# Shaping a minibinder against a Pedobacter Zn-ribbon protein

A phenylalanine, flanked by an isoleucine and a glutamate, sits on a helix of our target, a DUF2116 family Zn-ribbon domain-containing protein from Pedobacter.

Target sequence: MNTNQYHLISDNCAFCNKPLHGRSDQRFCNDTCRNTYNRNIRKAERVPPHQNSKQIFEILKKNYEILKKNSHPGVIVDHNRHQHYAIDDFYATGINTKFITSIHIDEAGDSWNCVFDRGYYMDFEQVIVKDFPEQTDIF

Starting minibinder, 63 residues: DDEEFERALDAAEELLEENDAPALIVFPKKPDGEAYIAYRDDDGVHLEDATEFLKEFREFLKQ

Modelled complex:
């Protein structure tokens, strides 16, 4: 937690004000109350869009264009039209893997790094790129 | 729903820390919901309003 607001020690939940019956350092009755409180604090501490926001947007846009392109050197397209890369070939596309818009955890527990409605999975051997159409429901 | 959104926020904060990632945009599932950008600097992980950012990104995706 990196907010600059501290809730003083209290016998009641910091969000819903119901009595607490847990540890002496407990501030919330459940995860929902804690998460809602923290979200509201973050909204109240919101600043105007940072100068870095424009740079971040441009990086994400470039990443998305890279993930959409189906002609990068070394790409192999399978029968489901998913793209496969060797690790080095994927990095050679110029993708910046530190900038993504969302993370999808599939049924196997694997993390997919998504830039809008395209995502990639990376392990020690390969990268797989595919569409995540449900991500467009939030755009 | 709100629990799904909050879980996504918690996961995004963990992944930003775990992966040394500078930014992640977090969207609610609802079309008119607020959007946030989570990013990390020397002071830790921050969450900013990204609603304007989302509008620009939506226009980019339509081309």
């Amino acid at each position: 937690m990196n907010t600059n607001q501290y809730h003083l020690i209290s016998d009641n939940c910091a969000f819903c004000n119901k009595p607490l019956h847990g540890r002496s350092d407990q501030r919330f009755c459940n995860d929902t109350c804690r998460n809602t409180y923290n979200r509201n604090i973050r909204k109240a501490e919101r600043v105007p869009p940072h100068q870095n926001s424009k740079q971040i947007f441009e990086i994400l846009k470039k990443n998305y264009e890279i993930l959409k392109k189906n002609s990068h050197p070394g790409v192999i397209v399978d029968h489901n039209r998913h793209q496969h890369y060797a690790i080095d070939d994927f990095y050679a596309t110029g993708i910046n893997t530190k900038f993504i818009t969302s993370i999808h955890i599939d049924e196997a527990g694997d993390s997919w790094n998504c830039v809008f409605d395209r995502g990639y999975y990376m392990d020690f051997e390969q990268v797989i790129v595919k569409d995540f159409p449900e991500q467009t429901d939030i755009f | 729903d709100d629990e799904e959104f909050e879980r996504a926020l918690d996961a995004a904060e963990e992944l930003l820390e775990e992966n040394d990632a500078p930014a992640l945009i977090v969207f609610p599932k609802k079309p008119d919901g607020e959007a946030y950008i989570a990013y990390r600097d020397d002071d830790g992980v921050h969450l900013e309003d990204a609603t304007e950012f989302l509008k620009e990104f939506r226009e980019f995706l339509k081309q």

That phenylalanine is target F57; the binder has an F57 of its own. All structures and effects here come from computational predictions of the interface, not from measurements.

Mutations always refer to the binder, and each mutant is built on the best design so far, called the template. The first template is the starting design, which cannot be placed on the target with confidence.

## Mutant 1

With P22N and I37V, would the binder hold the target more firmly? No, it is predicted to hold about as firmly as before.

The mutations lie in a loop and in strand 2. Neither design docks reliably, so there are no contacts to compare, and the template stays.

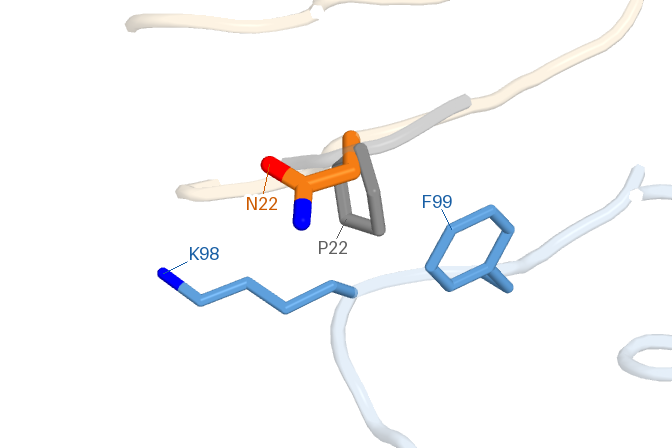
P22N near target K98 and F99, with the old side chain gray, the new one orange and target residues blue. Dashes in these pictures mark polar contacts in a single prediction; the text goes by what most predictions agree on, which may be fewer bonds.

## Mutant 2

What happens to binding with P22N, L24V, F53L and L61A? Predicted binding increases greatly, and this becomes the template.

A defined interface appears. Binder N22 forms a backbone hydrogen bond with target K98 and rests against F99, while binder V24 grazes target I100 and T101. On helix 2, binder L53 meets target S53, K54 and F57, and binder A61 meets target Y64 and F116. Smaller side chains may let the surfaces approach, and replacing proline frees a backbone NH, but no mutation is tested alone.

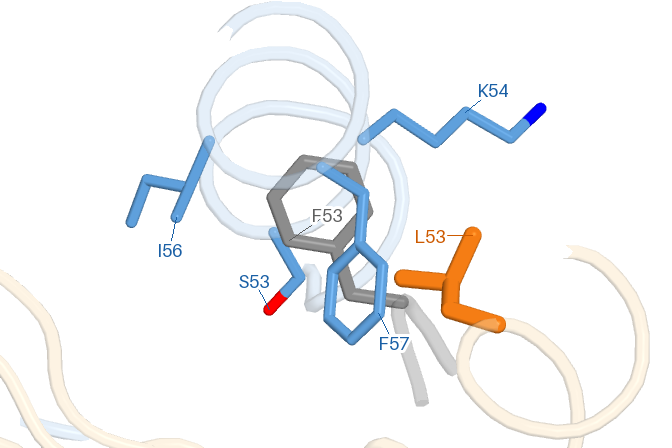
F53L beside target S53, K54, I56 and F57.

## Mutant 3

Does the mutant with A23I and I37M lose affinity? Yes, a large loss is predicted, so the template stays.

On strand 1, binder I23 keeps alanine's contact with target F99 and also reaches I56. Binder M37 still touches target I56 but loses F57. The binder shifts, and its Y39 leaves target I56. The two longer side chains may crowd that spot.

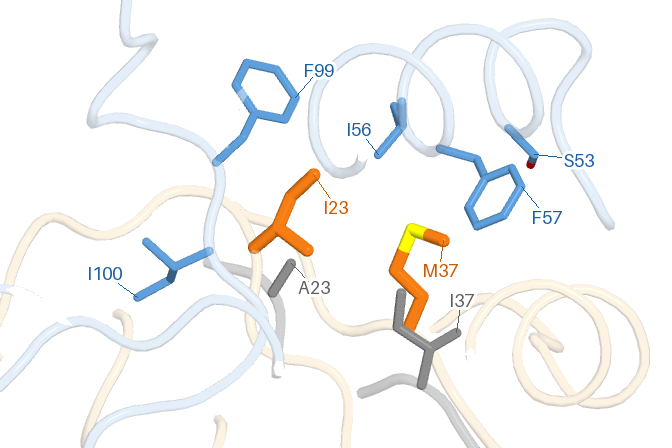
A23I and I37M among target S53, I56, F57, F99 and I100.

## Mutant 4

Are E6I, E14D, Y39E and L54Y expected to increase affinity? No, a steep decrease is expected, and none is kept.

The mutant has no reliable placement. In the template, binder Y39 hydrogen-bonds to target N52 and covers I56, and binder L54 touches target F139. More polar replacements may suit those greasy neighbours poorly. Binder positions 6 and 14 lack steady contacts but cannot be ruled out.

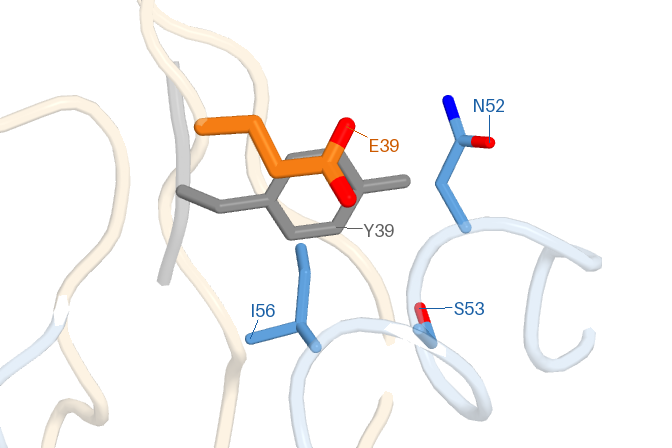
Y39E with target N52, S53 and I56.

## Mutant 5

Compared with the template, do F5M, E14K, E18Q and R58P improve binding? No, modelled binding declines sharply, and the template stands.

Confident docking is lost. Of the replaced residues, only binder R58 steadily touches the target, lying against F116 and F139 and hydrogen-bonding to the latter's backbone. Proline probably disrupts helix 2, though the helix 1 mutations may contribute.

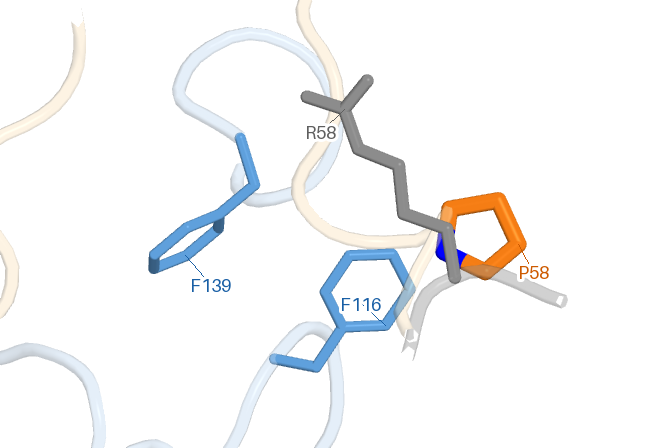
R58P overlaid on the earlier pose, with target F116 and F139.

## Mutant 6

If the binder carried E13Y and I25Y, would binding get stronger? No, it is predicted to weaken, so both are dropped.

Binder I25, on strand 1, sits against target F57, T101 and F139. Tyrosine loses the last of these and the binder moves, suggesting that the ring is too bulky. A new hydrogen bond from binder Y13 to target R27 does not make up the difference.

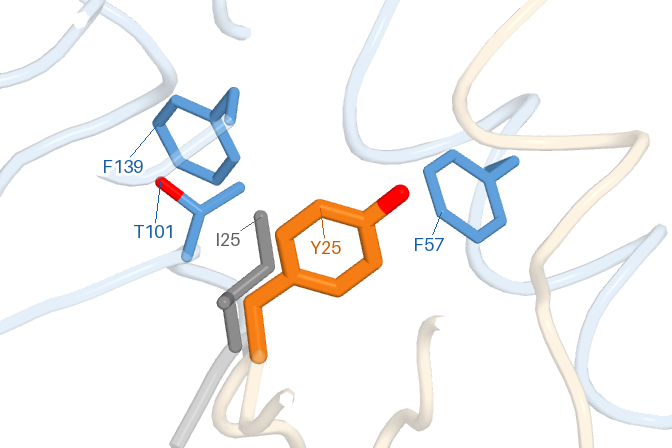
I25Y beside target F57, T101 and F139.

## Mutant 7

Given A21L and I37V, would the binder grip more firmly? Yes, far more firmly in the prediction, and this becomes the template.

In the loop, binder A21 touches only target I100, whereas leucine also reaches K98. Binder V37 keeps target I56 and trades F57 for S53. The binder resettles, and its E48 hydrogen-bonds to the backbone of target S53. Extra nonpolar burial in the loop and less bulk on strand 2 may both help.

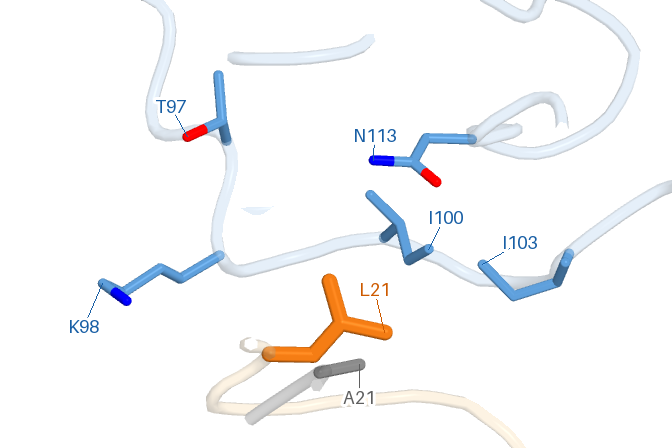
A21L with target T97, K98, I100, I103 and N113.

## Mutant 8

Suppose we introduce N19H and F60L: what happens to binding? Computed binding decreases greatly, and the template stays.

Binder position 19 touches target I103 either way. On helix 2, binder F60 spans target K61, Y64 and E65, but leucine reaches only Y64. The pose changes, separating binder I25 from target F57 and breaking the bond from binder Y39 to target N52. The cost may lie in this wider rearrangement, which either mutation could cause.

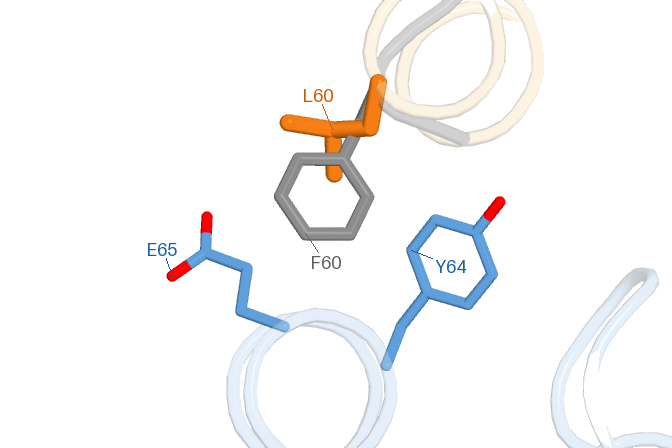
F60L near target Y64 and E65.

## Mutant 9

Do F57D and R58M cost the binder affinity? Yes, much of its predicted affinity is lost, and neither is kept.

Binder F57 nestles among target F57, L60, K61, Y64, V115 and F116. Aspartate forms a salt bridge with target K61 but gives up L60, Y64 and V115. Binder M58 keeps arginine's aromatic neighbours without its hydrogen bond. A small charged group in a largely hydrophobic pocket is the likelier problem.

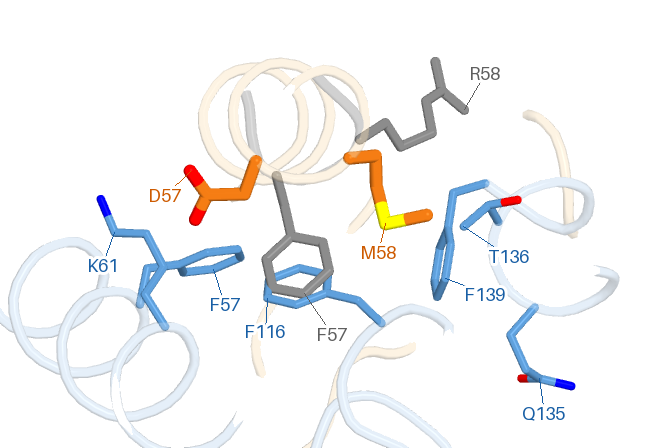
F57D and R58M with target F57, K61, F116, T136 and F139.

## Mutant 10

Should we expect N22D, F27P, L54F and F60E to raise affinity? No, little change is expected, and the template remains.

Binder D22 preserves the bond to target K98, which runs through the backbone. Binder P27 still meets target I138 and F139, and binder F54 still meets target F57 and F139. Binder E60 exchanges aromatic packing for a salt bridge with target K61, so a ring seems dispensable there in this combination.

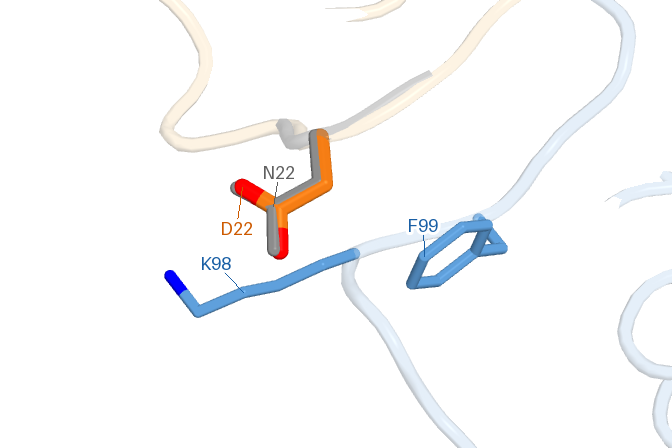
N22D beside target K98 and F99.

## Mutant 11

Does the version with I25T, F27D, F57W and R58L bind better than the template? No, predicted binding declines steeply, and it is set aside.

Binder W57 loses target L60, Y64 and V115, perhaps because it is too large to enter the pocket. Binder D27 only skims target I138 and F139, where phenylalanine packs. Binder T25 brings a hydroxyl among aromatic neighbours, and binder L58 lacks arginine's hydrogen bond. Any of these could contribute.

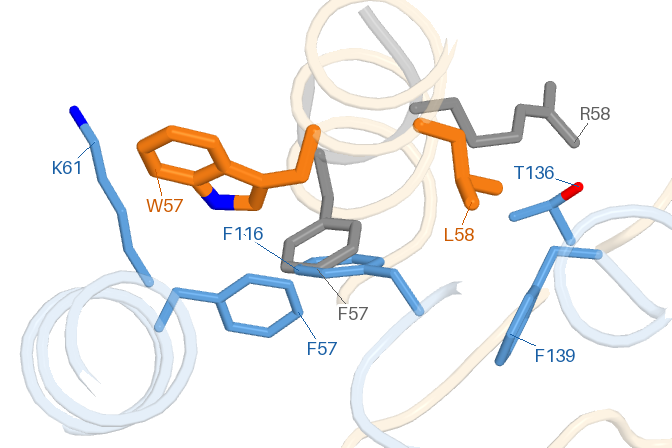
F57W and R58L with target F57, K61, F116, T136 and F139.

## Mutant 12

Would binding get stronger with F27P and D32G? Yes, it is predicted to strengthen, and this becomes the template.

Both mutations lie in a loop. Binder P27 keeps phenylalanine's contacts with target I138 and F139, while position 32 has no steady partner before or after. As the binder shifts, its I25 reaches target L60 and its R58 hydrogen-bonds to the backbone of target T136. The benefit may therefore come indirectly, through loop shape.

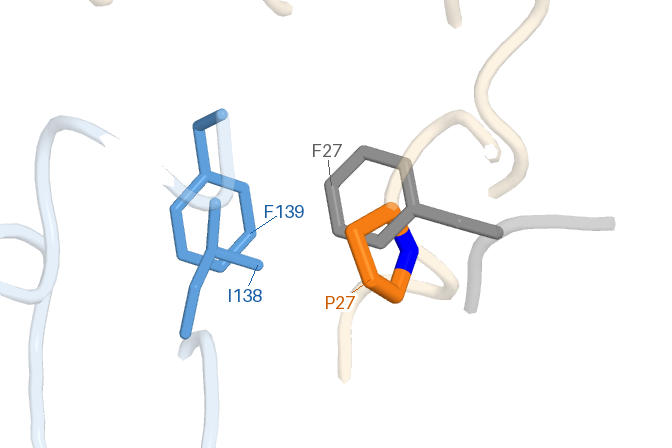
F27P next to target I138 and F139.

## Mutant 13

Would I25V and E52A give a firmer hold? No, the modelled hold is about the same, and the template is unchanged.

Binder V25 loses target L60 but retains F57, F139 and the backbone pairing with T101, so a smaller branched residue seems acceptable. Binder position 52 makes no lasting contact. Elsewhere, binder E56 gains a salt bridge with target K61, possibly offsetting the lost packing.

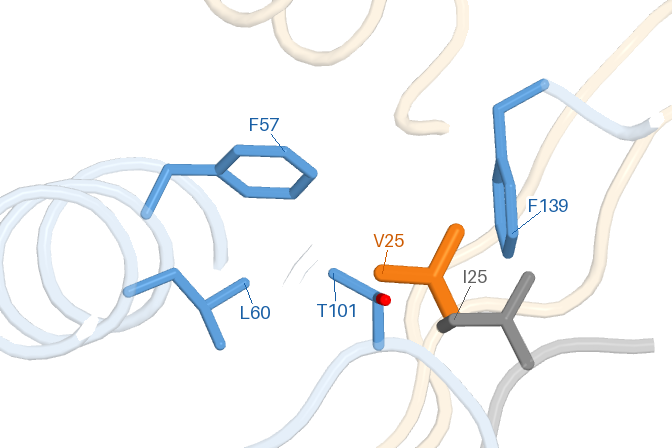
I25V among target F57, L60, T101 and F139.

## Mutant 14

How does binding respond to P27D, D41E, A50S and F57Y? It decreases in the prediction, so the template stays.

Binder D27 lets go of target I138 and F139. Binder Y57 hydrogen-bonds to target K54 and E58 but leaves L60, Y64 and F116, as though its hydroxyl draws the ring from the pocket. Binder S50 keeps target F57, and binder E41 gains a bond to target N52. The new polar contacts apparently cannot replace the lost burial.

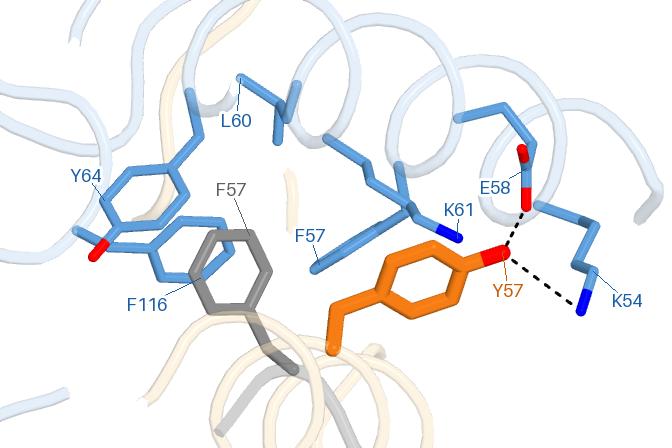
F57Y with target K54, F57, E58, L60, K61, Y64 and F116.

## Mutant 15

Is affinity lost with L21W and L53H? Yes, computed affinity falls, and neither is carried forward.

Binder W21 touches the same target residues as leucine: K98, I100 and I103. Binder H53 keeps leucine's partners, adding contact with target K54 and a hydrogen bond to S53. These local contacts do not explain the decline. Losses elsewhere might, including the bonds from binder E48 to target S53 and from binder R58 to target T136.

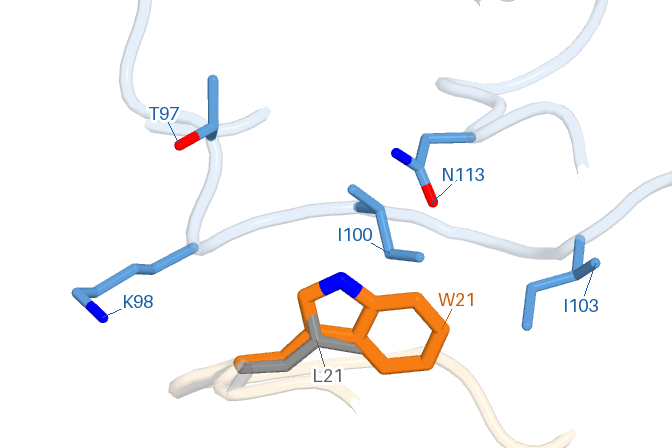
L21W with target T97, K98, I100, I103 and N113.

## Mutant 16

Are E48K and R58Q expected to increase affinity? No, it is expected to stay about level, and the template is kept.

On strand 3, binder K48 loses glutamate's contact with target P49 and its hydrogen bond to S53. Binder Q58 keeps target F116 but loses arginine's links to T136 and F139. Those interactions seem dispensable, although a new contact between binder P28 and target F139 may compensate.

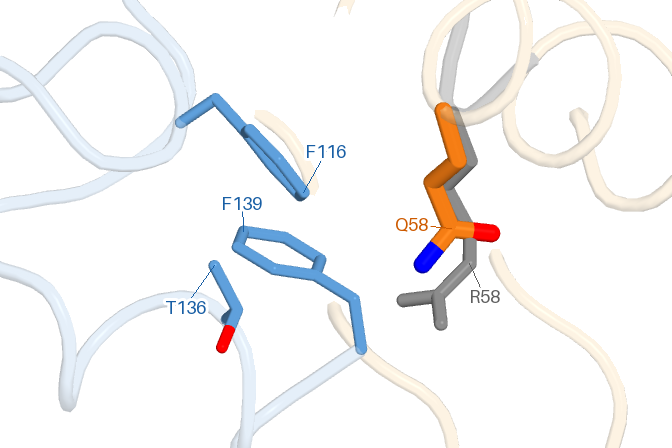
R58Q near target F116, T136 and F139.

## What the target wants from a binder

The best design overall is mutant 12, which carries A21L, P22N, L24V, F27P, D32G, I37V, F53L and L61A. Its interface is confidently modelled, and it is predicted to bind far better than the starting design.

Final sequence: DDEEFERALDAAEELLEENDLNAVIVPPKKPGGEAYVAYRDDDGVHLEDATELLKEFREFAKQ

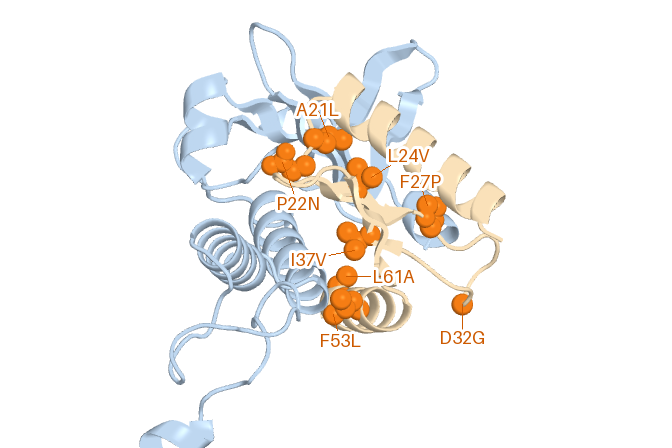
The final complex, with the target pale blue, the binder pale orange and side chains that differ from the start as orange spheres.

The predictions favor a binder whose residues 22, 23 and 25 pair backbone to backbone with target K98, I100 and T101. Around that pairing, they favor modest nonpolar side chains: leucine at binder position 21, alanine at 23, isoleucine or valine at 25, and valine at 37. Binder Y39 covers target N52 and I56, and proline or phenylalanine at binder position 27 covers target I138 and F139.

On helix 2, they favor phenylalanine at binder position 57, seated among target F57, L60, K61, Y64 and F116 and supported by binder L53, a hydrophobic residue at 54 and a small A61. Binder positions 48, 58 and 60 appear to allow some polar alternatives.

They disfavor designs with aspartate, tyrosine or tryptophan at binder position 57, aspartate at 27, glutamate at 39, proline within helix 2, or extra bulk at 23, 25 and 37. Every mutant combines mutations, so these preferences are inferences. Across them, new hydrogen bonds and salt bridges are an unreliable substitute for well-fitted hydrophobic packing.